Substitutions in a nanobody modelled against a VOC domain-containing protein

The target was a VOC domain-containing protein from an unclassified Pseudoalteromonas, possibly represented by a single domain. Its site combined helix and strand surfaces with neighbouring loops, and the binder was a 125-residue nanobody. All structures and outcomes described here were predictions, with no experimental measurements behind them.

Target sequence: MIYLTLNSNNFKETKEFYCTTLSLFKAQSDTRLICLAGELILDLDGSCPCAEFGIHIGDKQITILKTLEKTGVVYSFEINIAGDFLELIDPSGNKVGIWAHGGSIK

Starting nanobody: DVQLVESGGGLVQPGGSLRLSCAASGRTSSIAAMGWFRQAPGKAREFVVAIYSSGGTYDAVSLEGRFTISRDNAKNTVYLQINSLRPEDTAVYYCASSLPGRGYYARYSESYAYWGQGTLVTVSS

A model of the two together, with the target as the first chain:
Amino acid sequence: MIYLTLNSNNFKETKEFYCTTLSLFKAQSDTRLICLAGELILDLDGSCPCAEFGIHIGDKQITILKTLEKTGVVYSFEINIAGDFLELIDPSGNKVGIWAHGGSIK
Amino acid sequence: DVQLVESGGGLVQPGGSLRLSCAASGRTSSIAAMGWFRQAPGKAREFVVAIYSSGGTYDAVSLEGRFTISRDNAKNTVYLQINSLRPEDTAVYYCASSLPGRGYYARYSESYAYWGQGTLVTVSS
């Protein structure tokens, strides 16, 4: 089990990003998010520096790129030999990389 | 580094149209989004519209769709088509580029790493 503390100056928006927009986490509390793959816990903390982290979601399908565009969220998305790679800053300023098997991020 | 050069500004009458250009050079392969901002005299800079590398766009709701962004990938150039021009559209228009990991919302200037010098649009009878 890996625990990561993320800076959060906006707990509600940051929780919604990971749990609803990405649909990769489930909230255990307002400040603790559990990865649906079961190996990562995110603790939201308004007093820590912004983090940079990545996760690999394997074959899990997520459909988010149009949602990001419709809501004006900046992202980059790349398909290469290693698979799909989505990169963005979350609502609290943390840098997030998401890797997946090819065709999994839409 | 990315260099951005705007052009196409000038004097137009109300109701007219204008197309601005933003030529990008340098390390353009890493650009996540391109955006247009404007700043009227004595006012804060405001977001106009952005385009993603996918071709998707996001515009400021208050501008009612009069501003259309497009891209020519072969020329590394982004365009801003401004229609039905009004006197309140008088401003310096800035092109900006974002890099991965800069900011969350395209409407925030902090999401953009590189900025052009601006091109003046004046809407006057």

In the starting model, the binder's CDR2 lay against the target between Glu69 and Tyr75, where a helix runs into a loop. CDR3 formed backbone hydrogen bonds with target Gly72 and Val74 and also reached Glu13, Phe17, Ser76, Glu87, Asp90 and Pro91.

The first variant, S53R, replaced a CDR2 serine that had no steady target contact. Predicted binding improved, and this design became the running best. The arginine made no steady contact either, so the contacts did not explain the gain.

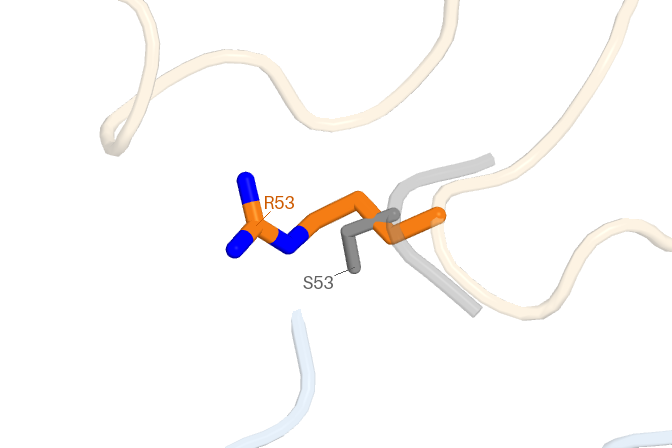
S53R, with the old side chain gray and the new one orange; target residues, blue in close-ups, are too distant to be drawn here. Each close-up shows one of several predicted models, with close polar atoms joined by dashes; some don't hold up in repeat predictions, and the text doesn't count them.

A106L enlarged a CDR3 alanine whose backbone was hydrogen-bonded to target Gly72. According to the model, it greatly decreased binding, and it was dropped. Leucine kept the bond and packed against target Val74, while binder Arg102 gained contacts with Tyr75 and Glu87. However, binder Pro100 lost Ser76, and Tyr104 lost Phe17 and Val73, suggesting that in this background the extra bulk shifted CDR3 unfavourably.

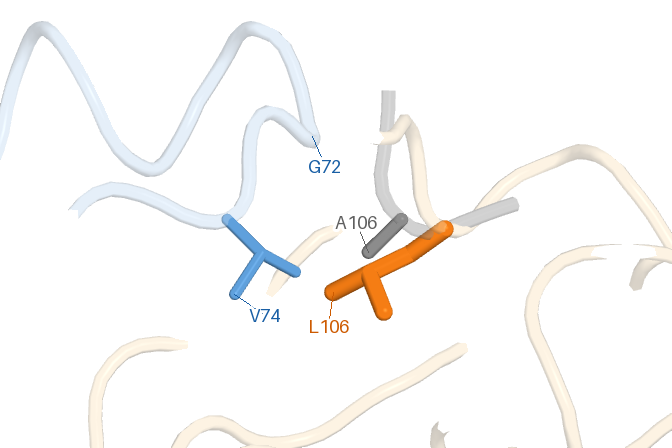
A106L beside target Gly72 and Val74.

In S54Q/G56K/S98G/Y104M, binder Ser54 had hydrogen-bonded to target Glu69, while Gly56 and Ser98 had only grazed Glu69 and Val74, respectively. Binder Tyr104 had rested against Phe17, Val73, Asp90 and Pro91, with a backbone bond to Val74. After these substitutions, predicted affinity was far lower. No reliable pose emerged. Loss of the broad aromatic contact was a plausible cause, although it was not isolated.

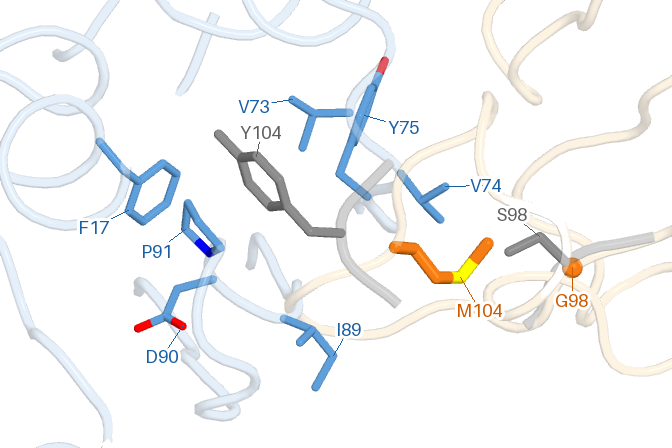
Y104M and S98G laid onto the earlier pose, with target Phe17, Val73, Val74, Asp90 and Pro91.

Y52M/Y58N/P100T/Y105N altered both contacting loops. Binder Tyr52 had lain against target Glu69, Val73 and Tyr75 and bonded to the Val73 backbone, and Tyr58 had covered Lys70, Thr71 and Gly72. Binder Pro100 had touched Ser76, while Tyr105 had packed against Glu13 and Val73 and hydrogen-bonded to the former. Predicted binding weakened sharply relative to the running best. The nanobody could not be placed with confidence, perhaps because so much aromatic surface disappeared at once.

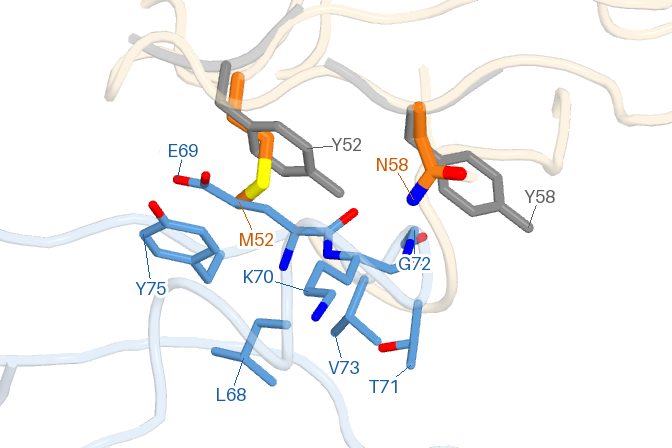
Y52M and Y58N laid onto the earlier pose, with target Leu68 to Val73 and Tyr75.

Y105T alone removed the CDR3 tyrosine that had met target Glu13 and Val73. The model indicated a large decrease in binding. It gave no dependable pose, and the shorter threonine presumably could not replace the ring's contacts in this version of the loop.

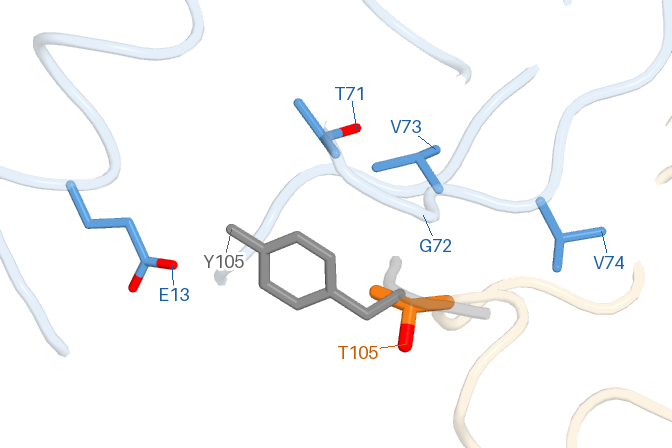
Y105T with target Glu13 and Thr71 to Val74.

G56H/T57H/Y58S/P100H replaced binder Gly56 and Thr57, both at the fringe of target Glu69, along with Tyr58 over Lys70 to Gly72 and Pro100 against Ser76. Expected affinity afterwards was much lower. With no convincing pose, the loss of the ring could not be distinguished from possible crowding by the histidines.

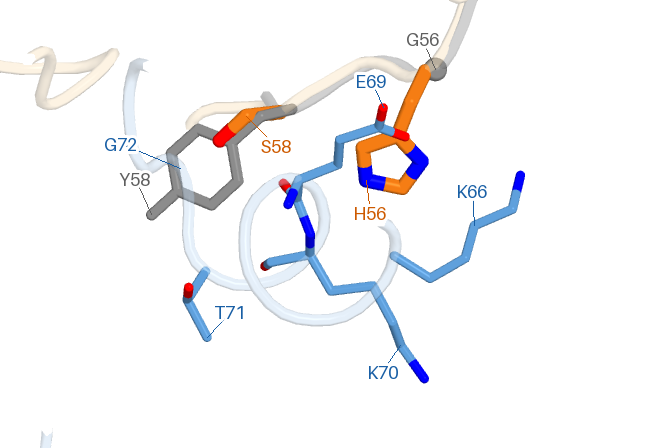
Y58S and G56H laid onto the earlier pose, with target Lys66 and Glu69 to Gly72.

Y52N/S54R/P100Q/Y105H changed the binder side chains that had hydrogen-bonded to target Val73, Glu69 and Glu13, as well as the proline against Ser76. Computed binding weakened greatly relative to the running best. The pose was uncertain; disturbing several polar contacts and their accompanying packing may have been responsible.

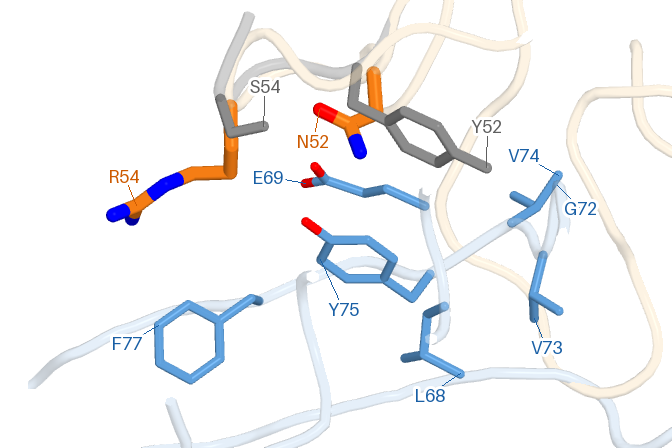
Y52N and S54R laid onto the earlier pose, with target Leu68, Glu69, Val73 and Tyr75.

Y52Q/Y104W/Y105T/A106F exchanged the binder tyrosines gathered around target Val73 and the alanine bonded to Gly72. According to the model, the combination decreased binding severely. No trustworthy arrangement was found, possibly because the redistributed bulk no longer matched the target loop. The running best still carried only S53R.

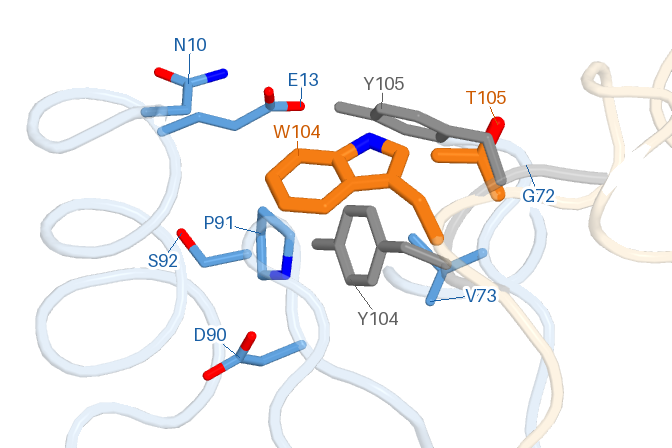
Y104W and Y105T laid onto the earlier pose, with target Glu13, Gly72, Val73, Asp90 and Pro91.

A32L/P100R/Y105T/A106L changed a CDR1 alanine that had brushed target Val74 and Tyr75. It also replaced the CDR3 proline against Ser76, the tyrosine against Glu13 and Val73, and the alanine bonded to Gly72. After these substitutions, predicted affinity was higher, and all four were carried forward.

Binder Leu32 now packed against target Ser76, Arg100 formed a salt bridge with Glu87, and Thr105 touched Gly72. Binder Leu106 kept its backbone bond and added nonpolar contact with Val74, while Tyr52 gained a bond to the Leu68 backbone and contact with Gly72. Y105T and A106L had each been strongly unfavourable alone, so their effects appeared to depend on context. The smaller threonine may have accommodated the neighbouring leucine, or the new contacts elsewhere may have compensated, but no single substitution could be credited.

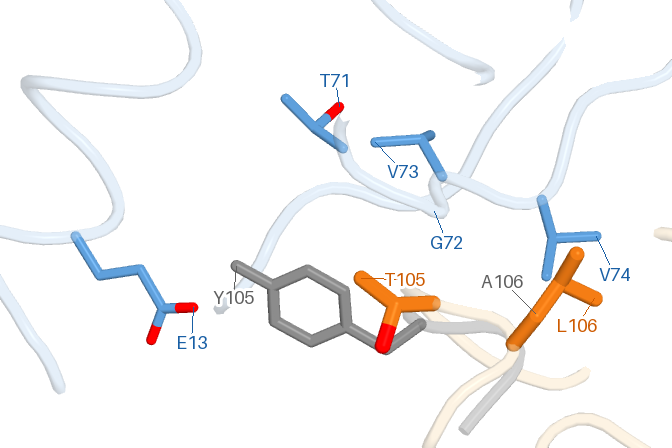
Y105T and A106L with target Glu13 and Thr71 to Val74.

S98A removed a hydroxyl from a CDR3 residue in marginal contact with target Val74. Predicted binding improved relative to the running best, and the substitution was retained. Alanine had no steady target contact, but binder Tyr104 reached Ile89, Thr105 traded packing against Gly72 for a hydrogen bond to its backbone, and Tyr52 lost Gly72. The benefit was therefore probably indirect, through a small adjustment of CDR3.

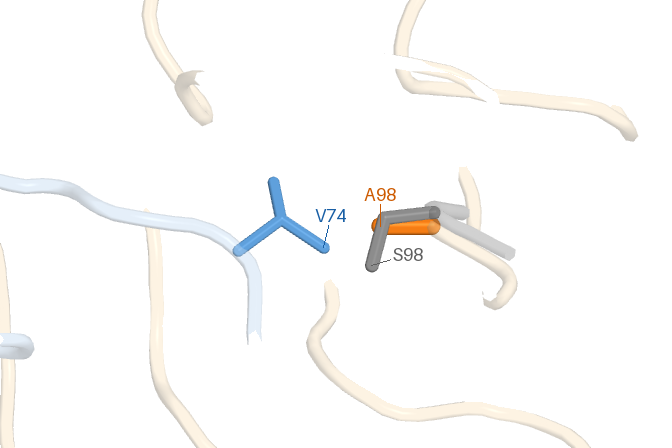
S98A near target Val74.

Y52I/R100T/R102K/Y104K replaced the binder tyrosines that both met target Val73, the arginine paired with Glu87, and another arginine that skimmed Ile89. The model predicted a steep decrease in binding. The complex had no well-defined pose, consistent with the combined removal of aromatic packing, hydroxyl-mediated bonds and the salt bridge.

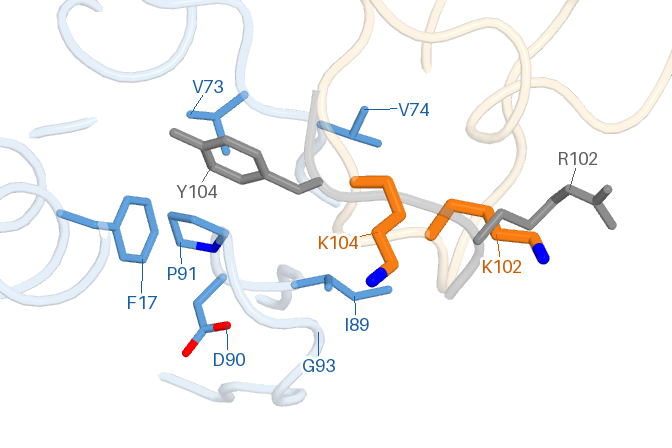
Y104K and R102K laid onto the earlier pose, with target Phe17, Val73, Val74 and Ile89 to Pro91.

M34T altered a CDR1 methionine with no lasting target contact. Expected affinity afterwards was about the same, and methionine was kept. Threonine likewise made no steady contact, which probably accounted for the indifference.

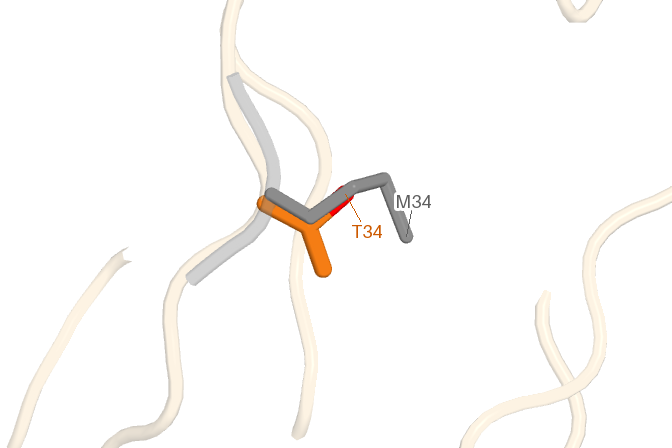
M34T, with no target residue close enough to be drawn.

S109P replaced a CDR3 serine that also lacked a steady partner on the target. Computed binding was essentially unchanged relative to the running best, which kept serine. Proline added no contact, and its backbone restriction seemed to be tolerated without benefit.

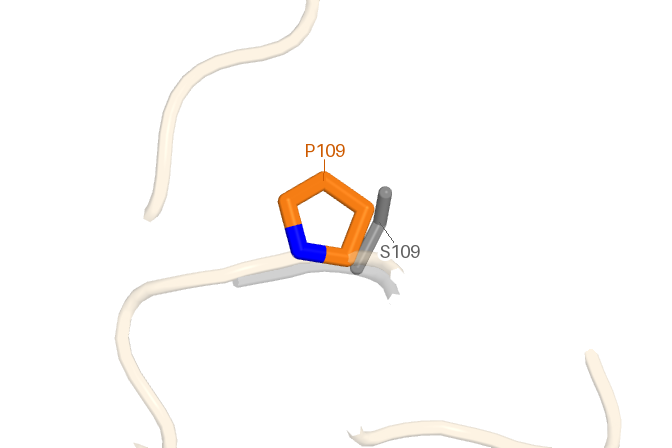
S109P, with no target residue near enough to be shown.

Y58W enlarged the CDR2 ring lying across target Lys70, Thr71 and Gly72. According to the model, it greatly decreased binding, and it was not adopted. Tryptophan held Thr71 and Gly72 but lost Lys70, while binder Tyr104 lost Ile89 and Thr105 lost its bond to Gly72. The larger ring may have fitted the helix end poorly and disturbed the seating of CDR3.

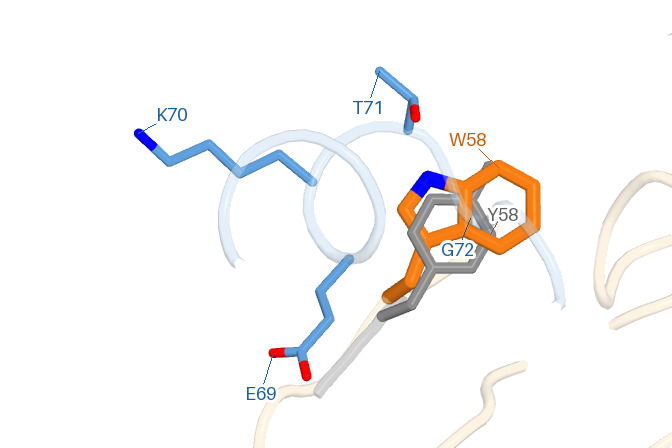
Y58W with target Glu69 to Gly72.

G103T added a side chain to a CDR3 glycine that lightly touched target Val74 and Ile89. Predicted affinity was then about the same, and glycine stayed. Threonine remained just as peripheral, while binder Tyr104 gained a hydrogen bond to Glu13 and lost packing with Phe17 and Val73, changes that may have offset each other.

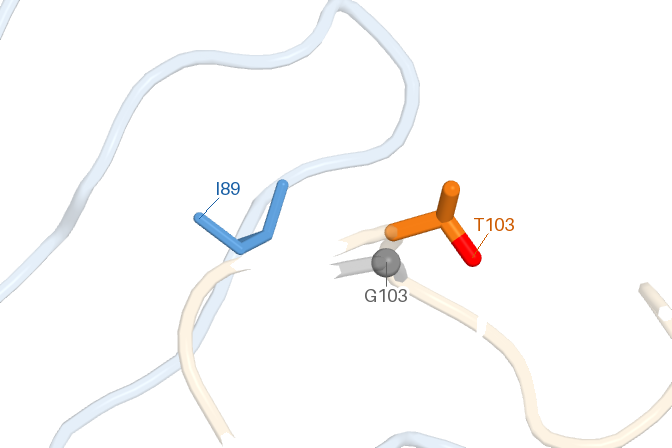
G103T near target Ile89.

Y58F removed only the hydroxyl from the binder ring over target Lys70, Thr71 and Gly72. Modelled binding was about level with the running best, so tyrosine remained. Phenylalanine preserved the same contacts, implying that the ring mattered more than its hydroxyl.

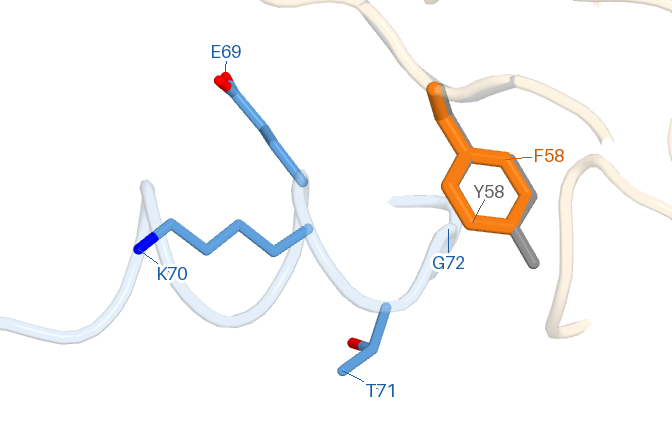
Y58F with target Glu69 to Gly72.

The best design overall carried A32L/S53R/S98A/P100R/Y105T/A106L. Its predicted binding was far better than that of the starting nanobody, although the interface was modelled with only moderate confidence.

Final nanobody: DVQLVESGGGLVQPGGSLRLSCAASGRTSSILAMGWFRQAPGKAREFVVAIYRSGGTYDAVSLEGRFTISRDNAKNTVYLQINSLRPEDTAVYYCASALRGRGYTLRYSESYAYWGQGTLVTVSS

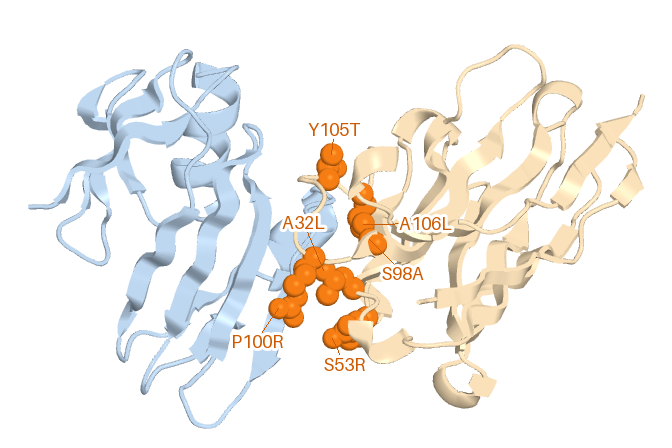
The final complex, with the target pale blue, the binder pale orange and side chains that differ from the start as orange spheres.

Taken together, the predictions favoured a binder that surrounded the target's Leu68 to Tyr75 segment with aromatic rings and hydrogen-bonded to its backbone. In CDR2, this meant tyrosine at 52 for both packing and bonding, serine at 54 facing target Glu69, and tyrosine or phenylalanine, but not tryptophan, at 58. In CDR3, Tyr104 spanned target Phe17, Val73 and Ile89 to Pro91, while the backbones of binder residues 104 and 106 paired with Val74 and Gly72. The preferences at 52, 54 and 104 were less certain, since these positions were changed only in combinations.

The predictions also favoured arginine at 53 and alanine at 98, neither in steady contact with the target. Leucines at 32 and 106, a small polar threonine at 105 and a positively charged arginine at 100 opposite target Glu87 were favoured as a set. The changes to avoid were introducing Y105T or A106L in isolation and replacing several of the central aromatic and polar contacts at once.